The target was a DUF3791 domain-containing protein from Clostridium, possibly just one domain of it.

Target sequence: MCIEDNIIQLQVIMSSYLITRWRITPKTFIEKDEKYNILRYIRLCYEPFHLTGEEGIAEDIEEFIRERGGDI

Starting minibinder: PLSPAQRRRIEERIEQMARRIVRQLRAAGFTDPEDLVRLLRVLVGQQLEHSPPEEQPAAAEAKRELAERIVRAA

In silico complex, binder last:
Amino acid sequence: MCIEDNIIQLQVIMSSYLITRWRITPKTFIEKDEKYNILRYIRLCYEPFHLTGEEGIAEDIEEFIRERGGDI
Amino acid sequence: PLSPAQRRRIEERIEQMARRIVRQLRAAGFTDPEDLVRLLRVLVGQQLEHSPPEEQPAAAEAKRELAERIVRAA
Repeated sequence: MCIEDNIIQLQVIMSSYLITRWRITPKTFIEKDEKYNILRYIRLCYEPFHLTGEEGIAEDIEEFIRERGGDI
Repeated sequence: PLSPAQRRRIEERIEQMARRIVRQLRAAGFTDPEDLVRLLRVLVGQQLEHSPPEEQPAAAEAKRELAERIVRAA
């Protein structure tokens, strides 16, 4: 329905997916997001990301974080 | 500055948005109230960046005031 609702849905889905993939807690994910702006990155990349599977999006996000000097 | 009625309408819109987001976060498995508040503020804040400039001060104030209330209620 609303594009904003779809963006939020992807941000939430990827939050849950990344917590599982990275074997971290929700609190740690929130800390990583505060540092690297992961949720904003997902929003900015919504157009290609919503056409991509969760695994591909996660790989992109991991590269984004590494480019900014971070690690998982 | 916005009238009281205009401010109330902005607050109601933000409240409805926040409730939808909290529902999605809980469905995805987020249960800790502190985590919910932190994520809610991030997500609502990003949506409010597209608000008309004249509404942004009231929107920022509403965001600060309601996140904990909405998490506690929802």

All structures and changes in binding described here came from computation rather than experiment.

The first trial, Leu25→Glu + Leu43→Gly + Gln47→Asn, was expected to give a much weaker binder. Leu25, on the binder's first helix, had rested on the target's Val12. On its second helix, Leu43 had covered the target's Ile8 and Gln11, and Gln47 had hydrogen-bonded to Glu4. The variant could not be placed reliably, perhaps because two hydrophobic contacts were removed at once.

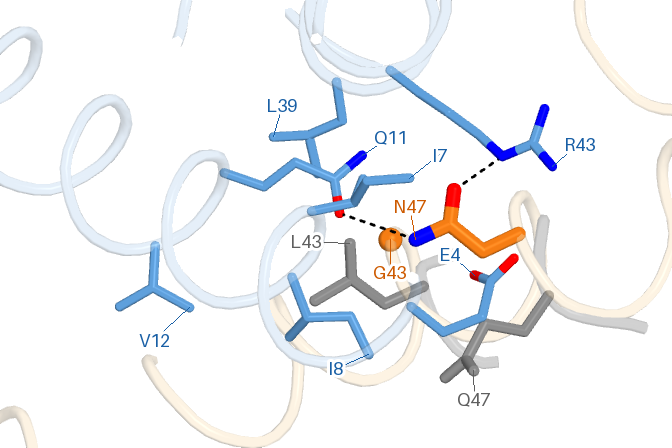
Gln47→Asn and Leu43→Gly near the target's Glu4, Ile8 and Gln11, with old side chains gray, new ones orange and target residues blue. Dashes in these pictures mark polar contacts in a single prediction; the text follows the consensus of the predictions, so the two can differ.

Arg38→Tyr + Gln47→Arg was superior by the score and became the working design. Arg38, on the second helix, had formed a salt bridge with the target's Glu34 but sat close to the like-charged Lys27. Tyrosine removed that likely repulsion, lay against Ile30, Asp33 and Glu34, and hydrogen-bonded to Asp33. Arg47 turned a hydrogen bond with the target's Glu4 into a salt bridge. Either substitution could have helped.

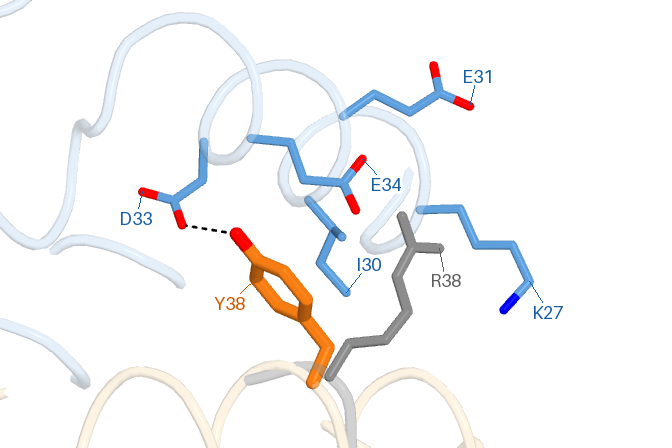
Arg38→Tyr beside the target's Lys27, Ile30, Asp33 and Glu34.

With Asp32→Glu + Gln46→Trp, a weaker binder was expected. Asp32, in the binder's loop, had paired with the target's Lys27, which the longer glutamate hardly reached. Gln46 had hydrogen-bonded to the target's Gln11 and Arg43, whereas tryptophan found no lasting partner and may have been too bulky. The salt bridge from the binder's Glu49 to Arg40 also disappeared.

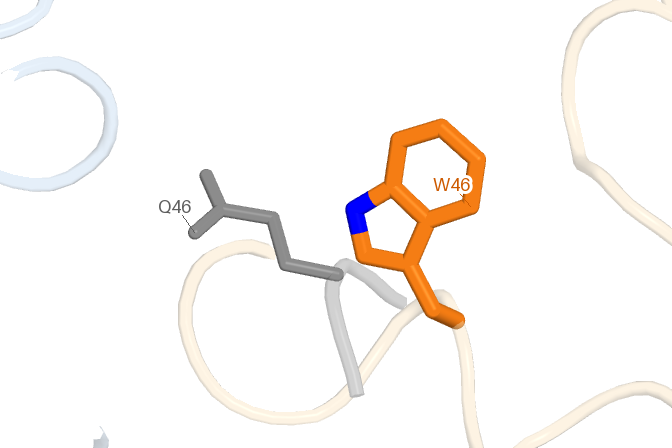
Gln46→Trp, with the old binder superimposed on the new pose.

Ala28→Asp + Arg47→Tyr + Glu49→Tyr proved inferior by the score. Asp28 still hydrogen-bonded to the target's Ser16, as the alanine's backbone had. Tyr47 lay along the target's Glu4, Asp5 and Ile8 and hydrogen-bonded to Asp5, while Tyr49 made no stable contact. The salt bridges to Glu4, Arg40 and, from the binder's Asp35, Lys27 were lost, probably outweighing the added packing.

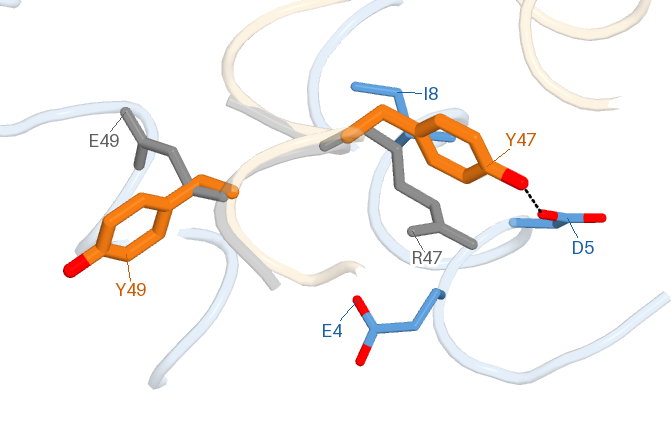
Arg47→Tyr and Glu49→Tyr with the target's Glu4, Asp5 and Ile8, the old binder superimposed on the new pose.

Ala28→Arg + Lys63→Leu was expected to make a stronger binder, and both substitutions were carried forward. Near the end of the first helix, Arg28 stretched across the target's Val12, Ile13 and Ser16, its long aliphatic stem covering surface that alanine could not. Arg47 lost its salt bridge to the target's Glu4. Position 63, on the third helix, had no consistent target contact before or after, so any contribution from it was presumably indirect.

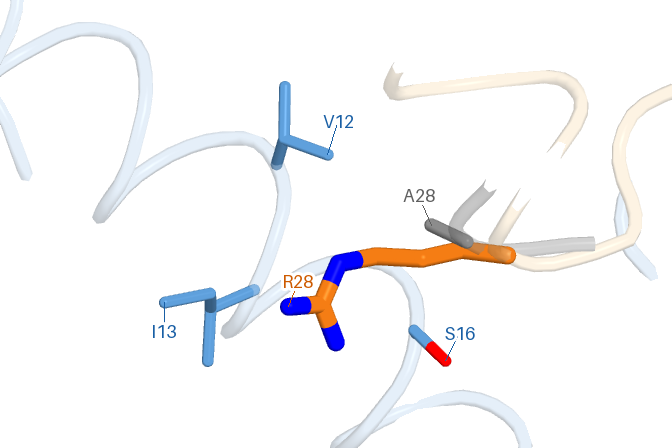
Ala28→Arg against the target's Val12, Ile13 and Ser16.

By the score, Arg28→Met + Glu49→Gln was inferior to the new working design. Methionine kept the target's Val12 and Ser16 but exchanged Ile13 for Ser15. Neutral Gln49 let go of the target's Arg40, and the binder's Arg20 lost its bridge to Asp5. Losing two charge pairs was a plausible cause.

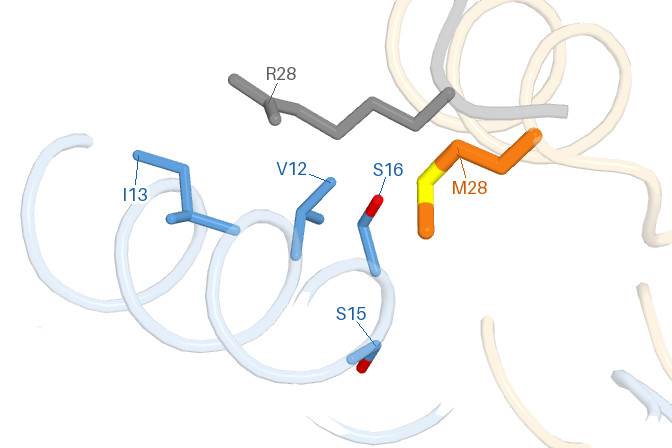
Arg28→Met among the target's Val12, Ile13, Ser15 and Ser16.

A far weaker binder was expected from Leu25→Met + Asp35→Ser + Leu43→Lys, and no dependable pose emerged. Methionine was a mild replacement over the target's Val12, but serine removed the charge that had paired with Lys27. Lysine put a charge where leucine had packed on the target's Gln11, near hydrophobic Ile8, probably a costly place for one.

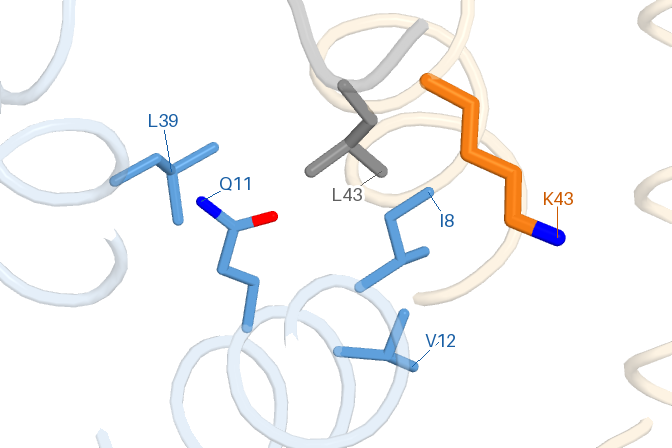
Leu43→Lys near the target's Ile8, Gln11, Val12 and Leu39.

Arg20→Gln + Asp32→Glu + Tyr38→Phe scored as inferior. Gln20 and Glu32 gave up the salt bridges to the target's Asp5 and Lys27. Phe38 kept Ile30 but no longer touched Asp33 or Glu34, suggesting that tyrosine's hydroxyl had helped hold the ring against those acidic residues.

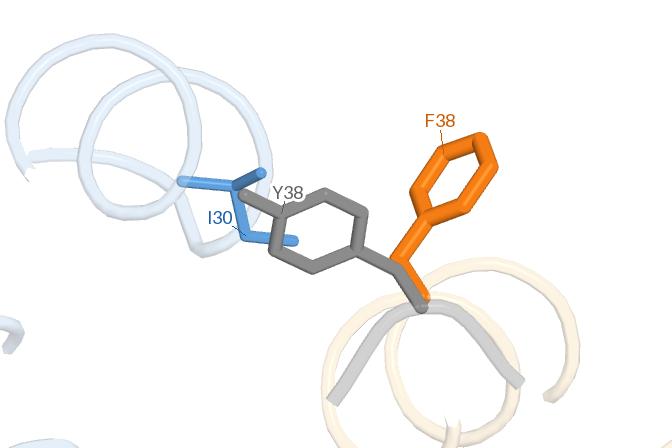
Tyr38→Phe beside the target's Ile30, with the old binder superimposed on the new pose.

Phe30→Gln + Tyr38→His was also expected to bind more weakly. The loop's Phe30 had nestled against the target's Ser15, Ile19 and Pro26, a largely nonpolar patch that glutamine only brushed. The smaller His38 scarcely reached the target's Ile30 and lost the bond to Asp33. Both large aromatic side chains had apparently filled space that their replacements could not.

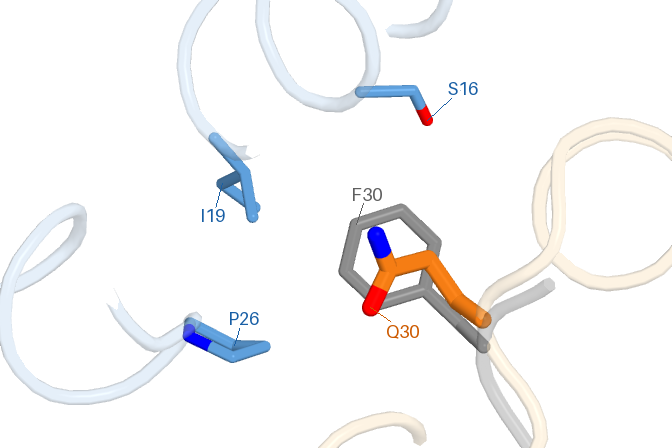
Phe30→Gln near the target's Ser16, Ile19 and Pro26, with the old binder superimposed on the new pose.

The pair Asp32→Trp + Glu49→Asp came out inferior by the score. Tryptophan abandoned the salt bridge with the target's Lys27 and gained nothing in return. Asp49 kept its negative charge but, one methylene shorter, only grazed the target's Arg40, so reach seemed to matter as well as charge.

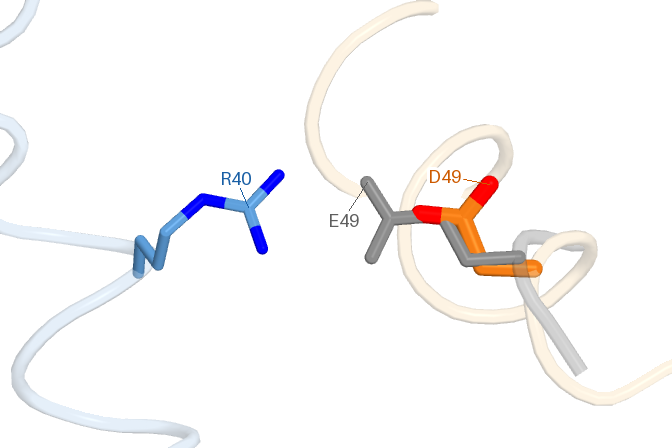
Glu49→Asp facing the target's Arg40.

Leu25→Phe + Arg28→Lys + Asp32→Glu left the score essentially unchanged, and the working design was kept. Phe25 covered the target's Val12 as leucine had, and Lys28 retained Val12 and Ser16 but not Ile13. Glu32 again failed to hold Lys27, so that bridge was either dispensable or offset by new packing, including the binder's Phe30 against the target's Phe29 and Ile30.

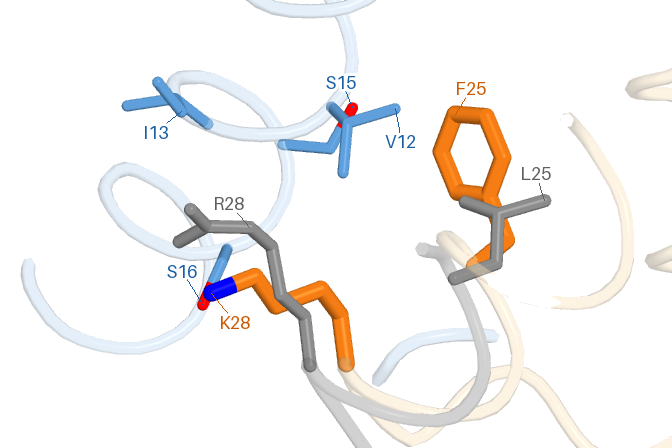
Arg28→Lys and Leu25→Phe over the target's Val12, Ile13, Ser15 and Ser16.

Leu25→Lys + Arg28→Lys + Glu49→Lys was far inferior by the score, with no trustworthy pose. Since Lys28 had just been tolerated, suspicion fell on the other two substitutions. Lys25 brought a charge to the target's hydrophobic Val12, and Lys49 replaced an attraction to Arg40 with a likely repulsion.

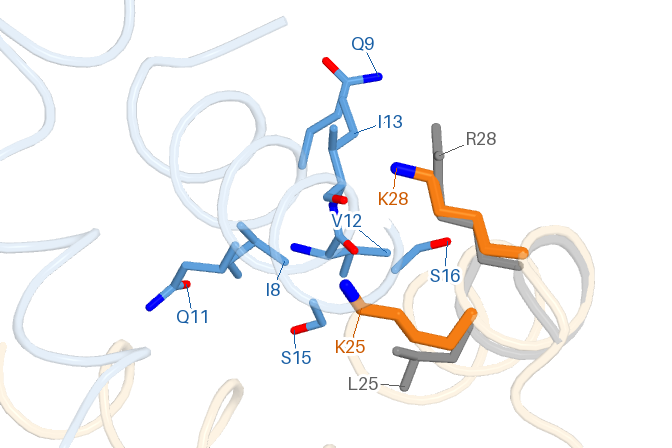
Arg28→Lys and Leu25→Lys near the target's Val12, Ile13 and Ser16, with the variant superimposed on the earlier design's pose.

For Gln24→Tyr + Leu25→Tyr + Gln46→Lys, the expectation was a weaker binder. Tyr24 packed on the target's Gln9 and Val12, which glutamine had only skimmed, and Tyr25 kept Val12 while hydrogen-bonding to Ser15. Lys46 left the target's Gln11, Arg40 and Arg43 for Asp33 and Leu39. Some packing by the binder's Arg28, Phe30 and Asp35 was lost, but the contacts gave no clear explanation.

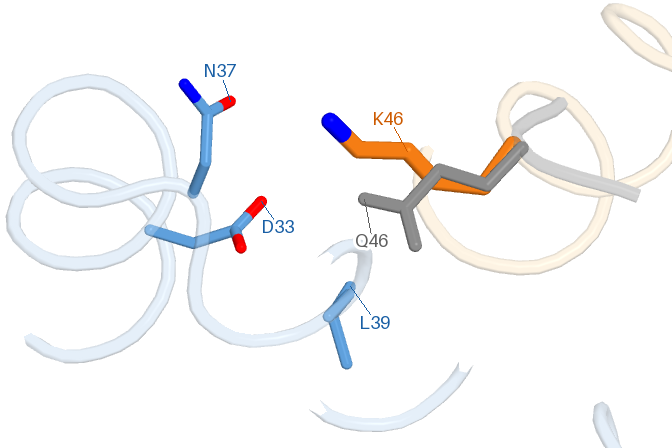
Gln46→Lys beside the target's Asp33, Asn37 and Leu39, with the old binder superimposed on the new pose.

Leu25→Asn + Asp35→Glu + Leu39→Ala was expected to be a much weaker binder and gave no reliable complex. Asparagine put a polar group where leucine had met the target's Val12. Alanine shortened the binder's Leu39, which had originally packed on the target's Ile30, and Glu35 lengthened a partner of Lys27. Loss of hydrophobic surface was the likeliest explanation.

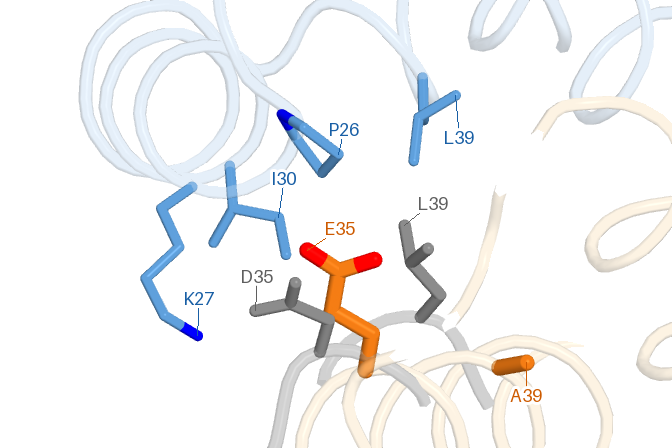
Asp35→Glu and Leu39→Ala near the target's Pro26, Lys27 and Ile30, with the variant superimposed on the earlier design's pose.

Val42→Thr + Leu43→Ile + Gln46→Leu, all on the second helix, was superior by the score and became the working design. Thr42 kept valine's contact with the target's Leu39, and Ile43 reached Ile8 as well as Gln11. Leu46 traded glutamine's hydrogen bonds for packing on the target's Leu39 and Arg40. The binder's Met17 also met Ile8, and Arg47 regained its bridge to Glu4. A closer hydrophobic fit may have been responsible, though no substitution was tested alone.

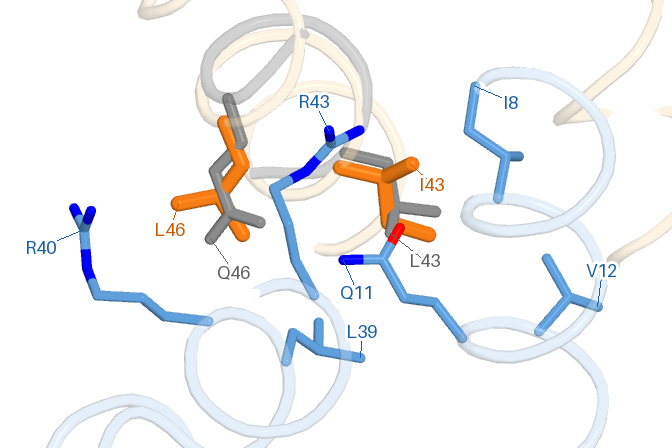
Gln46→Leu and Leu43→Ile among the target's Ile8, Gln11, Leu39 and Arg40.

Ile43→Leu + His50→Ser was markedly inferior by the score. Leu43 shifted from the target's Ile8 to Val12 while keeping Gln11. Ser50 hydrogen-bonded to the target's Glu4 and Arg43, where histidine had hardly engaged, yet the binder's Asp32 and Asp35 both lost Lys27. Leucine had served in earlier working designs, so the large drop may have reflected a shifted pose more than leucine itself.

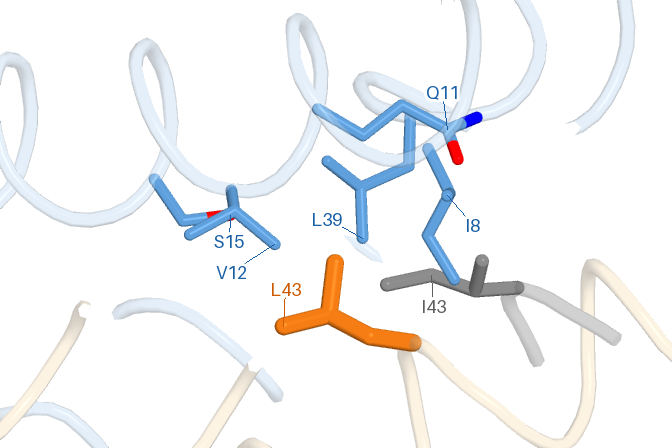
Ile43→Leu near the target's Ile8, Gln11 and Val12.

Met17→His + Arg28→Lys + Asp35→Ser was expected to yield a weaker binder. His17, on the first helix, lost methionine's contact with the target's Ile8, and Lys28 held Ser16 but not Ile13. Ser35 made only glancing contact with the target's Lys27 and Ile30, and the bridge from Asp32 went too, leaving Lys27 without either acidic partner.

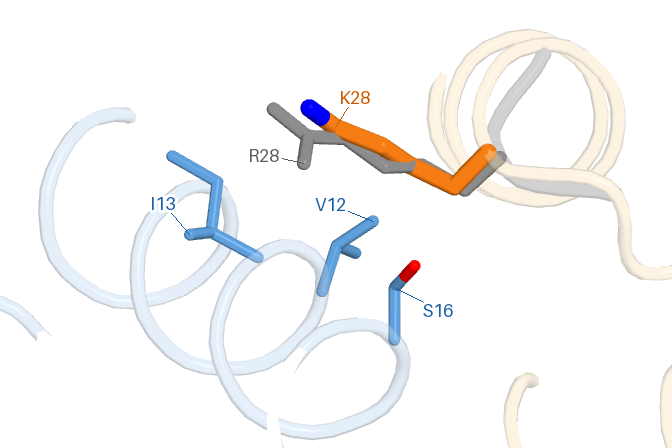
Arg28→Lys beside the target's Val12, Ile13 and Ser16.

The best design overall carried Ala28→Arg + Arg38→Tyr + Val42→Thr + Leu43→Ile + Gln46→Leu + Gln47→Arg + Lys63→Leu. It was expected to be a far stronger binder than the starting design, and its interface was modelled with confidence.

Final sequence: PLSPAQRRRIEERIEQMARRIVRQLRARGFTDPEDLVYLLRTIVGLRLEHSPPEEQPAAAEALRELAERIVRAA

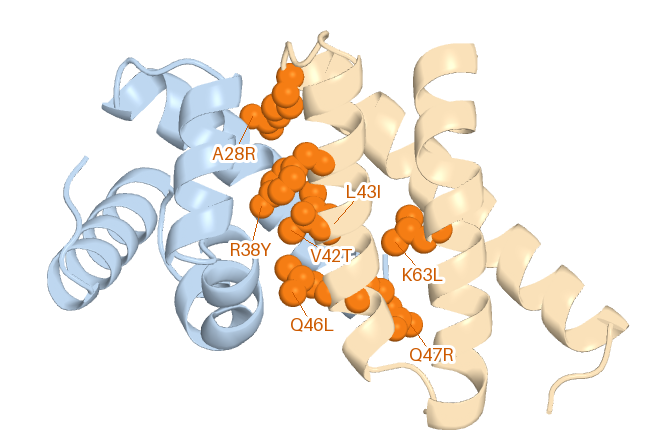
The final complex, with the target pale blue, the binder pale orange and side chains that differ from the start as orange spheres.

The predictions favored a hydrophobic center: binder Met17, Ile21 and Ile43 on the target's Ile8, leucine or phenylalanine at 25 on Val12, Phe30 against Ile19 and Pro26, and Thr42 and Leu46 on Leu39. They also favored a long side chain at binder position 28, preferably arginine, across the target's Ile13 and Ser16, and tyrosine at 38 to cover Ile30 and hydrogen-bond to Asp33. Around this center they favored complementary charges of the right length: binder Arg20 and Arg47 for the target's Asp5 and Glu4, Asp35 and less certainly Asp32 for Lys27, and Glu49 for Arg40.

Although substitutions always came in groups, the predictions argued against charged or small polar residues at binder position 25, glycine or lysine at 43, smaller or more polar replacements at 30 and 38, tryptophan at 46, and shortening, neutralizing or reversing the acid at 49.